User: The target is a phage head-tail adaptor from Aneurinibacillus, possibly just one domain of it, and the binder is an antibody Fv.

Target sequence: MAEGTVIQPRYLDVIRDAADAAVAKSLVTINGEQKEFPIYRTLVDGYKIRKYIYIQNDTGHITNAVLLDHTGNQLAIKTHNVQKGTDGFVICFELEIKLEVK

Starting Fv: VH: DVQLQESGPSLVKPSQTLSLTCSVTGDFISRGGWSWIRKFPGNRLEYMGYVDKSGNPFYNPSLKSRISITRDTSKNQYYLDLNSVTTEDTATYYCANDLMNYWGQGTLVTVSA VL: DIVLTQSPATLSVTPGNSVSLSCRASQSIEEDLHWYQQKSHESPRLLIKYSEELASGIPSRFRGRGRGTRFRLSINSVETEDFGMYFCQQLYIVPDTFGGGTKLEIK

Predicted structure:
Amino acid sequence: MAEGTVIQPRYLDVIRDAADAAVAKSLVTINGEQKEFPIYRTLVDGYKIRKYIYIQNDTGHITNAVLLDHTGNQLAIKTHNVQKGTDGFVICFELEIKLEVK
Amino acid sequence: DVQLQESGPSLVKPSQTLSLTCSVTGDFISRGGWSWIRKFPGNRLEYMGYVDKSGNPFYNPSLKSRISITRDTSKNQYYLDLNSVTTEDTATYYCANDLMNYWGQGTLVTVSA
Amino acid sequence: DIVLTQSPATLSVTPGNSVSLSCRASQSIEEDLHWYQQKSHESPRLLIKYSEELASGIPSRFRGRGRGTRFRLSINSVETEDFGMYFCQQLYIVPDTFGGGTKLEIK
């Protein structure tokens, strides 16, 4: 086979699992102040990863959410503009793992 | 293909613990999350909870004081224990993966004196 | 808890005709709604995930639509194997909840 590199499913599996394991918690900006929230739920469907953050009791203006690794580095950032009342609110980060060969 | 099979008693007395096993073939349970769902008479479905790929359980708050979901990765099985059952716990119990695209056949458990 | 209200409770149809089933959520759940089919004496079968994505192995006559609070499942040209119960489910907020179901039966 002289036609170049072919990515095997196992390689994507390893990368997906590493990407999943990297996420430890979140920071959500509410009323201009950042608060930590745990990852409420993770769903993995093939190479799509959904990370859910549940904000149950806090109220106010939600402007930003960030996924953090175990040492506090930012992994993903999602902008919001939501005025949250007393109902629960869910933030979902949907990530898709792709690998391209050049 | 992933296959799930529930096993356990079909009859449990009130106040006892309902214990069920889900046996999984075609994948390792350590790679994903695994759920229990029940269907009451009258076609009402209730999500009971799940155990994630790290072994951490998450429960429906309505059951939290009575439910335990555990696993044994060496046997590729996960378990439901529901304490202090009443006749209102009579249902068909299903195991399923966390995406709920693979389900067991279901097992009817009757709670009766 | 998020209440999912399915309508109608029963839908009678002649094979070959098309139908639409409704699921309404008590608050916005974005697109985190799934549809299941359950025939008598069988386990539920995932049809549609995340409101509009057809699950693996499901015929293209099934189609989901909706976002927010209003969702529909359409079945084009109903076949005899399609009769049974249909349930919606939300994954947005704990506890995960199911609708009460729509029975699809032969007219």
């Amino acid at each position: 086979m002289a036609e170049g590199t072919v990515i095997q499913p196992r390689y994507l599996d390893v990368i997906r699992d590493a990407a999943d394991a990297a996420v430890a918690k979140s920071l959500v900006t509410i009323n201009g102040e950042q608060k930590e929230f745990p990852i409420y739920r993770t769903l993995v469907d093939g190479y799509k990863i959904r990370k859910y953050i549940y904000i149950q009791n806090d109220t106010g203006h939600i402007t930003n959410a960030v996924l953090l690794d175990h040492t506090g580095n930012q992994l993903a950032i999602k902008t919001h503009n939501v005025q949250k009342g007393t109902d629960g609110f869910v933030i979902c980060f949907e990530l898709e793992i792709k690998l391209e060969v050049k | 293909d992933v296959q799930l099979q529930e096993s356990g008693p079909s009859l449990v007395k009130p106040s006892q613990t309902l214990s069920l096993t889900c046996s999984v073939t075609g994948d390792f349970i350590s790679r994903g999350g695994w759920s229990w769902i029940r269907k009451f008479p009258g076609n009402r479905l209730e999500y009971m909870g799940y155990v994630d790929k790290s072994g951490n359980p998450f429960y429906n708050p309505s059951l939290k004081s009575r439910i335990s979901i555990t696993r044994d990765t060496s046997k590729n099985q996960y378990y439901l224990d529901l304490n202090s059952v009443t006749t209102e716990d009579t249902a068909t119990y299903y195991c399923a993966n966390d995406l709920m695209n693979y389900w067991g056949q279901g097992t009817l458990v009757t709670v009766s004196a | 808890d998020i209440v999912l209200t399915q309508s109608p409770a029963t839908l009678s149809v002649t094979p070959g005709n098309s139908v639409s089933l409704s699921c309404r959520a008590s608050q916005s759940i974005e697109e985190d709604l799934h549809w299941y089919q359950q025939k008598s004496h069988e386990s539920p079968r995932l049809l549609i995930k995340y409101s509009e994505e057809l699950a693996s192995g499901i015929p293209s006559r099934f189609r989901g639509r909706g976002r927010g609070t209003r969702f529909r499942l359409s079945i084009n040209s109903v076949e005899t194997e399609d009769f049974g119960m249909y349930f919606c489910q939300q994954l947005y907020i704990v506890p995960d909840t199911f609708g009460g179901g729509t029975k699809l039966e032969i007219k």

Where is the site?

Reply: It lies mainly on target strands spanning Tyr40 to Tyr54 and Phe89 to Cys92, with a neighboring loop and some helical residues. Numbering runs sequentially along each chain, not by an antibody scheme. All structures and binding outcomes here are computed predictions, and none comes from an experiment.

User: What does heavy-chain Asn101Phe do?

Reply: Predicted affinity is about the same, so the parent sequence stays. In CDR-H3, Asn101 has no steady target contact, while Phe rests against the target's Asp45. An aromatic ring probably gains little beside a carboxylate.

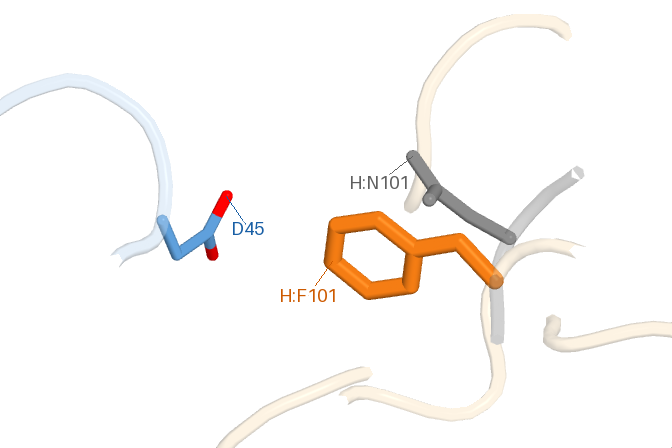
Heavy-chain Asn101Phe near target Asp45, with the old side chain gray, the new one orange and target residues blue. Dashes in these pictures mark polar contacts in a single prediction; the text follows the consensus of the predictions, so the two can differ.

User: And light-chain Ile93Asp + Asp96Gly?

Reply: This variant is predicted to bind far worse and is dropped. In the parent's CDR-L3, Ile93 lies against the target's Tyr54 and Val90, and Asp96 forms a salt bridge with target Arg41. The variant cannot be placed reliably. Putting charge on a hydrophobic patch could hurt, as could removing the salt bridge.

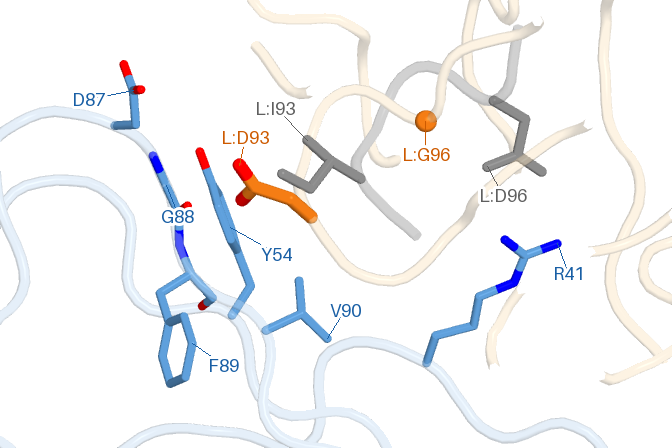
Light-chain Ile93Asp + Asp96Gly with target Arg41, Tyr54 and Val90.

User: What about light-chain Tyr50Pro + Tyr92Trp?

Reply: Predicted affinity hardly moves, and neither mutation is kept. Pro50 in CDR-L2 still touches the target's Arg50, as Tyr did. In CDR-L3, Tyr92 packs against target Val90 and hydrogen-bonds to its backbone, whereas Trp meets target Cys92 instead. The new contact may offset the lost ones.

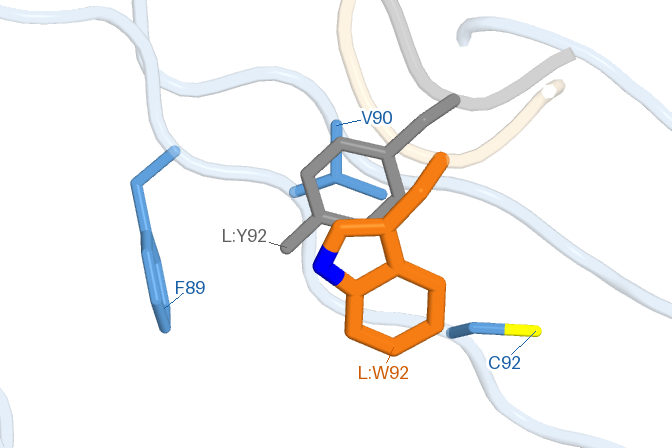
Light-chain Tyr92Trp beside target Phe89, Val90 and Cys92.

User: How does heavy-chain Asp98Glu fare?

Reply: It is predicted to bind about as well as the parent sequence, which stays. Either acid at this CDR-H3 position leans on the target's Leu43, so the extra methylene seems to fit without adding anything.

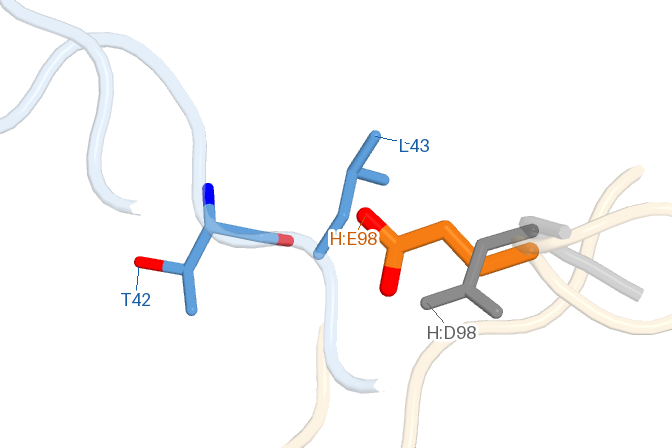
Heavy-chain Asp98Glu next to target Thr42 and Leu43.

User: And next door, heavy-chain Leu99Asn?

Reply: Predicted affinity is lower, so Leu stays. It packs against the target's Val44 and Asp45, and with Asn the binding arrangement becomes uncertain. A smaller, polar amide probably covers this stretch of strand less well than a hydrophobic side chain.

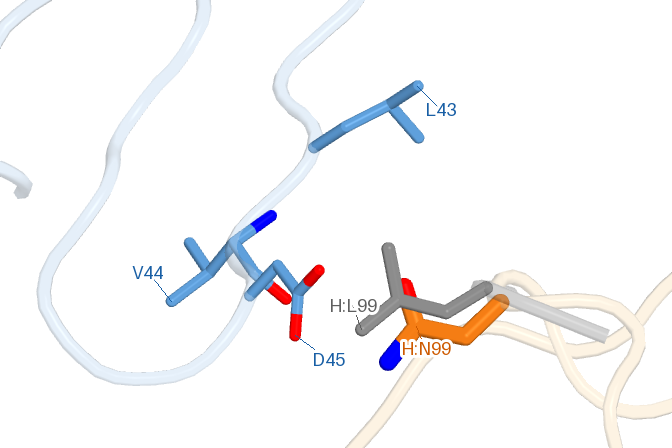
Heavy-chain Leu99Asn with target Leu43, Val44 and Asp45.

User: What happens with light-chain Tyr50Ile + Asp96Gly?

Reply: The pair is predicted to bind worse and is set aside. It removes the ring against target Arg50 and the acid paired with target Arg41, and no trustworthy arrangement emerges. Both variants containing Asp96Gly lose ground, which casts suspicion on it, though neither tests it alone.

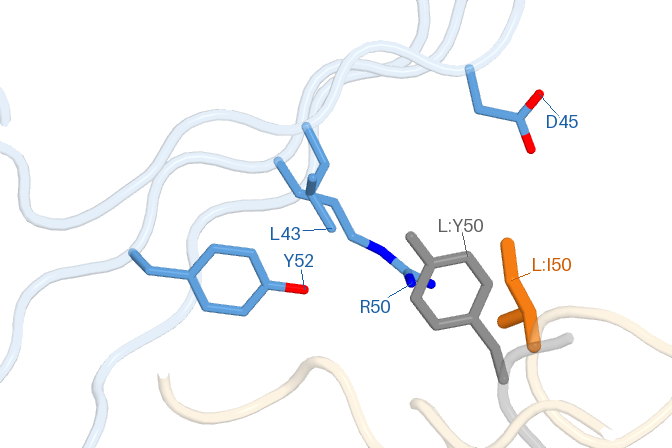
Light-chain Tyr50Ile near target Arg50 and Tyr52.

User: What about light-chain Asp32Glu?

Reply: Predicted affinity is higher, and this variant becomes the parent sequence. Asp32 in CDR-L1 only grazes the target's Tyr52, while Glu packs against it and forms a hydrogen bond. The charge is unchanged, so the benefit likely comes from reach: an added methylene brings the carboxylate to its partner.

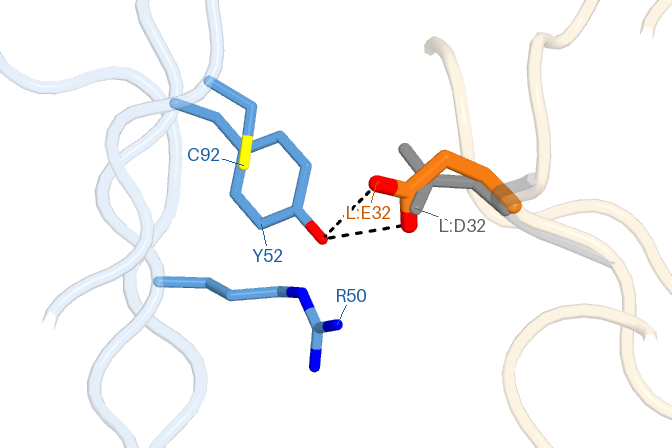
Light-chain Asp32Glu with target Arg50, Tyr52 and Cys92.

User: How does light-chain Tyr50Phe compare?

Reply: It leaves predicted affinity essentially unchanged and is not adopted. In this parent, Tyr50 both packs against and hydrogen-bonds to the target's Arg50. Phe loses the bond but keeps the packing and also touches target Leu43. Light-chain Glu53 gains a salt bridge to that arginine, while heavy-chain Leu99 leaves target Val44. The hydroxyl appears dispensable.

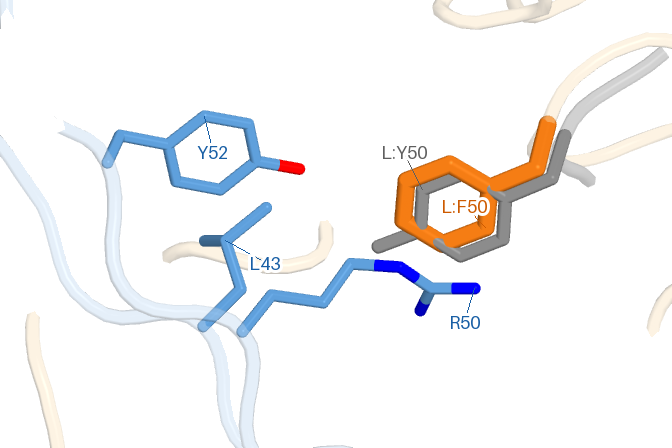
Light-chain Tyr50Phe among target Leu43, Arg50 and Tyr52.

User: And light-chain Ile93Leu?

Reply: The variant is predicted to bind much like its parent, so Ile remains. Leu keeps the contact with target Tyr54 and adds Gly88, and light-chain Tyr92 picks up target Phe89. Either branched hydrophobic side chain seems to serve, and the extra contacts bring no evident benefit.

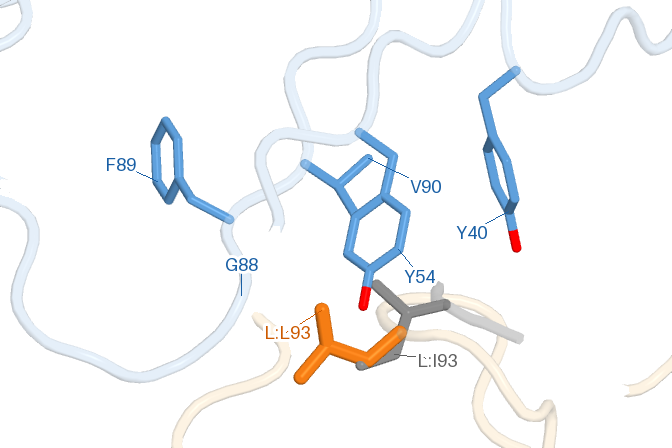
Light-chain Ile93Leu beside target Tyr54, Gly88 and Phe89.

User: What comes of heavy-chain Asp98Thr + light-chain Tyr50Ala?

Reply: Predicted affinity is far lower, and both are discarded. In the parent, heavy-chain Asp98 rests on target Leu43, and light-chain Tyr50 packs and hydrogen-bonds with target Arg50. The variant has no dependable placement. Losing the acid, the ring or both could matter, although the earlier proline variant suggests the ring is not always required.

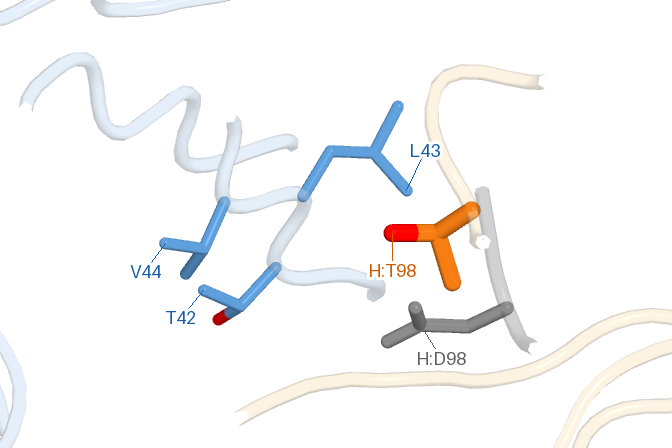
Heavy-chain Asp98Thr with target Thr42, Leu43 and Val44.

User: What does light-chain Leu91Asp do?

Reply: It is predicted to bind worse, so Leu is retained. Both residues at this CDR-L3 position only brush the target's Arg41, Leu43 and Tyr52, and Asp makes no salt bridge with the arginine. Light-chain Glu32 also stops packing on target Tyr52, and light-chain Tyr92 on target Val90. An unpaired charge here may unsettle its neighbors.

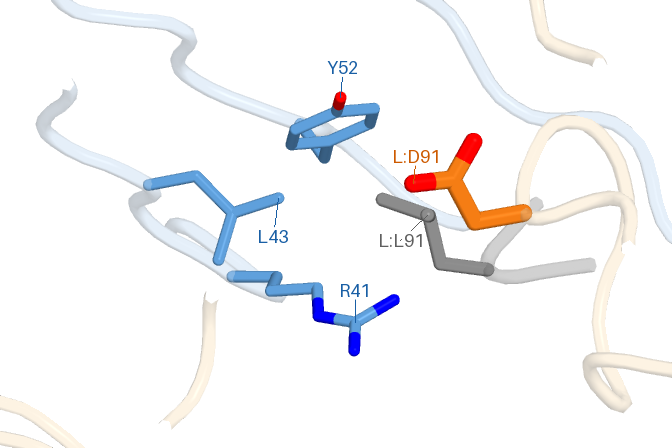
Light-chain Leu91Asp near target Arg41, Leu43 and Tyr52.

User: And light-chain Tyr50Trp + Val94Leu?

Reply: This variant is predicted to bind far better and becomes the parent sequence. Trp50 gives up the hydrogen bond to target Arg50 but still packs against it, and a broad indole suits arginine's flat, charged group. Leu94 in CDR-L3 keeps Val's packing on target Tyr40 and adds a backbone hydrogen bond to it.

Light-chain Glu31 and Glu32 also gain salt bridges to target Arg50, and light-chain Tyr92 reaches target Phe89. Heavy-chain Tyr50 and Leu99 lose contact with target Arg41 and Val44, respectively. The light chain may be seating more snugly, but neither mutation can be credited alone.

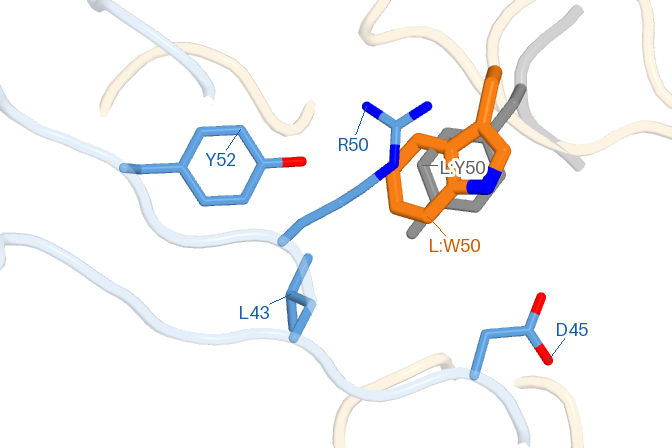
Light-chain Tyr50Trp with target Leu43, Asp45, Arg50 and Tyr52.

User: What about light-chain Leu91Met + Tyr92Val?

Reply: Predicted affinity is much lower, and the parent sequence stands. Met91 keeps the backbone hydrogen bond that Leu now makes to target Arg41 and adds packing on Leu43. Val92 touches target Tyr52 but gives up Tyr's packing on Phe89 and Val90 and its bond to the Val90 backbone. Among other shifts, light-chain Glu31 loses its salt bridge. The missing ring is a plausible cause, though Met may contribute.

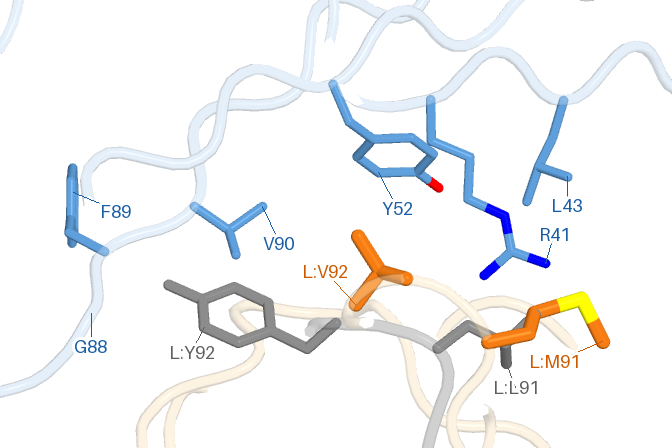
Light-chain Leu91Met + Tyr92Val with target Arg41, Leu43, Tyr52, Phe89 and Val90.

User: How does light-chain Glu31Ile fare?

Reply: There is no real change in predicted affinity, and Glu stays. Ile in CDR-L1 has no lasting target contact, and the salt bridges from light-chain Glu31 and Glu32 to target Arg50 both disappear. Those bridges therefore seem to contribute little, perhaps because water competes for the charges.

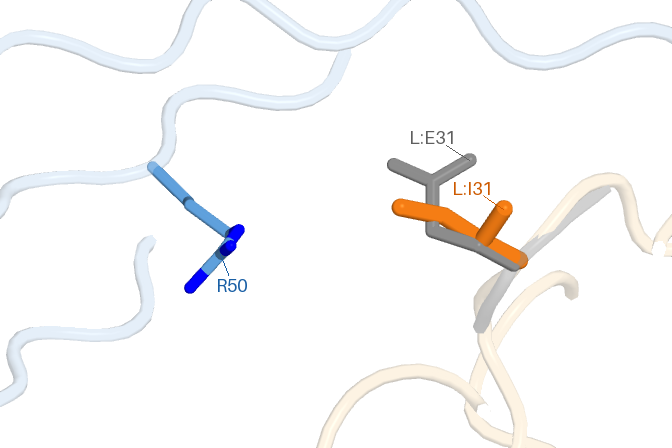
Light-chain Glu31Ile near target Arg50.

User: And light-chain Glu30Ser?

Reply: It is predicted to bind about equally well and is not carried forward. Glu30 in CDR-L1 just skims target Phe89 and Val90, and Ser makes no steady contact. Light-chain Glu31 loses its bridge to target Arg50, while heavy-chain Lys53 gains one to target Asp17. The position looks peripheral.

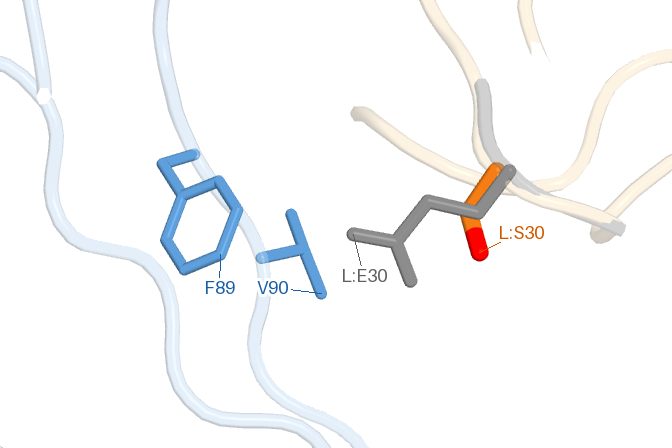
Light-chain Glu30Ser beside target Phe89 and Val90.

User: What happens with light-chain Glu32Ile + Ile93Lys?

Reply: The combination is predicted to bind far worse and is not kept. Ile32 still packs on target Tyr52 but cannot hydrogen-bond to it or pair with Arg50. Lys93 packs against and hydrogen-bonds to target Tyr54 but loses Gly88, and light-chain Gln27 lets go of target Asp87 and Gly88. Losing the Tyr52 bond or placing charge at light-chain 93 could each be responsible.

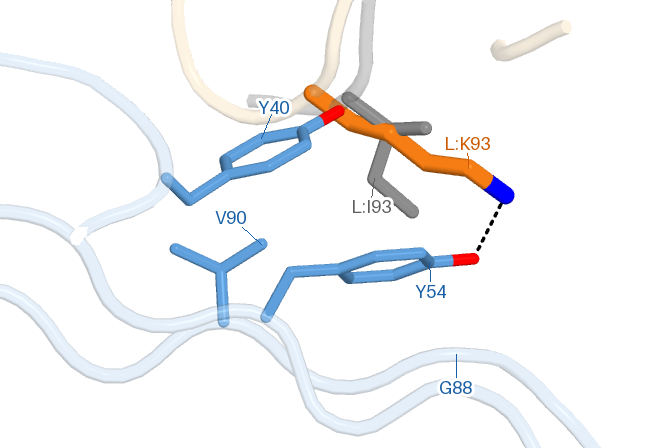
Light-chain Ile93Lys with target Tyr40, Tyr54, Gly88 and Val90.

User: Which design is best overall?

Reply: The one carrying light-chain Asp32Glu + Tyr50Trp + Val94Leu. It is predicted to bind far better than the starting Fv, and its interface is modelled with confidence.

Final Fv: VH: DVQLQESGPSLVKPSQTLSLTCSVTGDFISRGGWSWIRKFPGNRLEYMGYVDKSGNPFYNPSLKSRISITRDTSKNQYYLDLNSVTTEDTATYYCANDLMNYWGQGTLVTVSA VL: DIVLTQSPATLSVTPGNSVSLSCRASQSIEEELHWYQQKSHESPRLLIKWSEELASGIPSRFRGRGRGTRFRLSINSVETEDFGMYFCQQLYILPDTFGGGTKLEIK

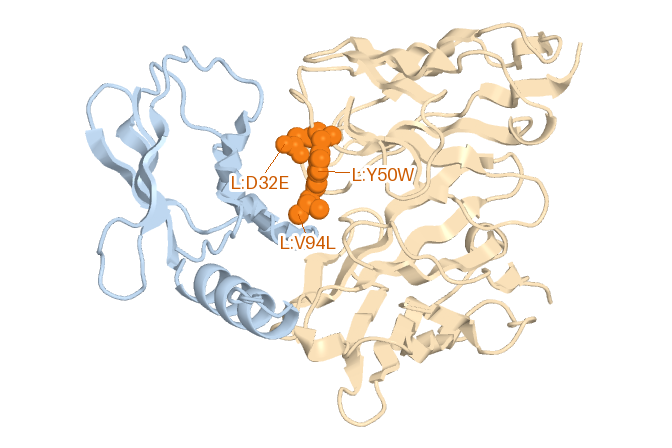
The whole final complex, with the target pale blue, the binder pale orange and side chains that differ from the start as orange spheres.

User: So what does this target want from a binder?

Reply: The predictions favor an interface carried mostly by the light chain. There, Glu32 has the reach to hydrogen-bond to target Tyr52, while Trp50 against target Arg50 and Leu94 against target Tyr40 are favored as a pair. CDR-L3 appears to suit Leu at 91, an aromatic at 92 near target Phe89 and Val90, Ile or Leu at 93 against target Tyr54, and Asp96 opposite target Arg41. On the heavy chain, the predictions favor hydrophobic Leu99 beside target Asp45 and accept Asp or Glu at 98 against target Leu43.

They argue against Asp at light-chain 91 and Asn at heavy-chain 99. Charge at light-chain 93, Ile32, Ala50, Val92 and Gly96 in that chain, and heavy-chain Thr98 also deserve caution, although each appears only alongside another mutation. Light-chain 30 and 31 and heavy-chain 101 seem tolerant, and an extra contact or salt bridge does not by itself mean higher predicted affinity.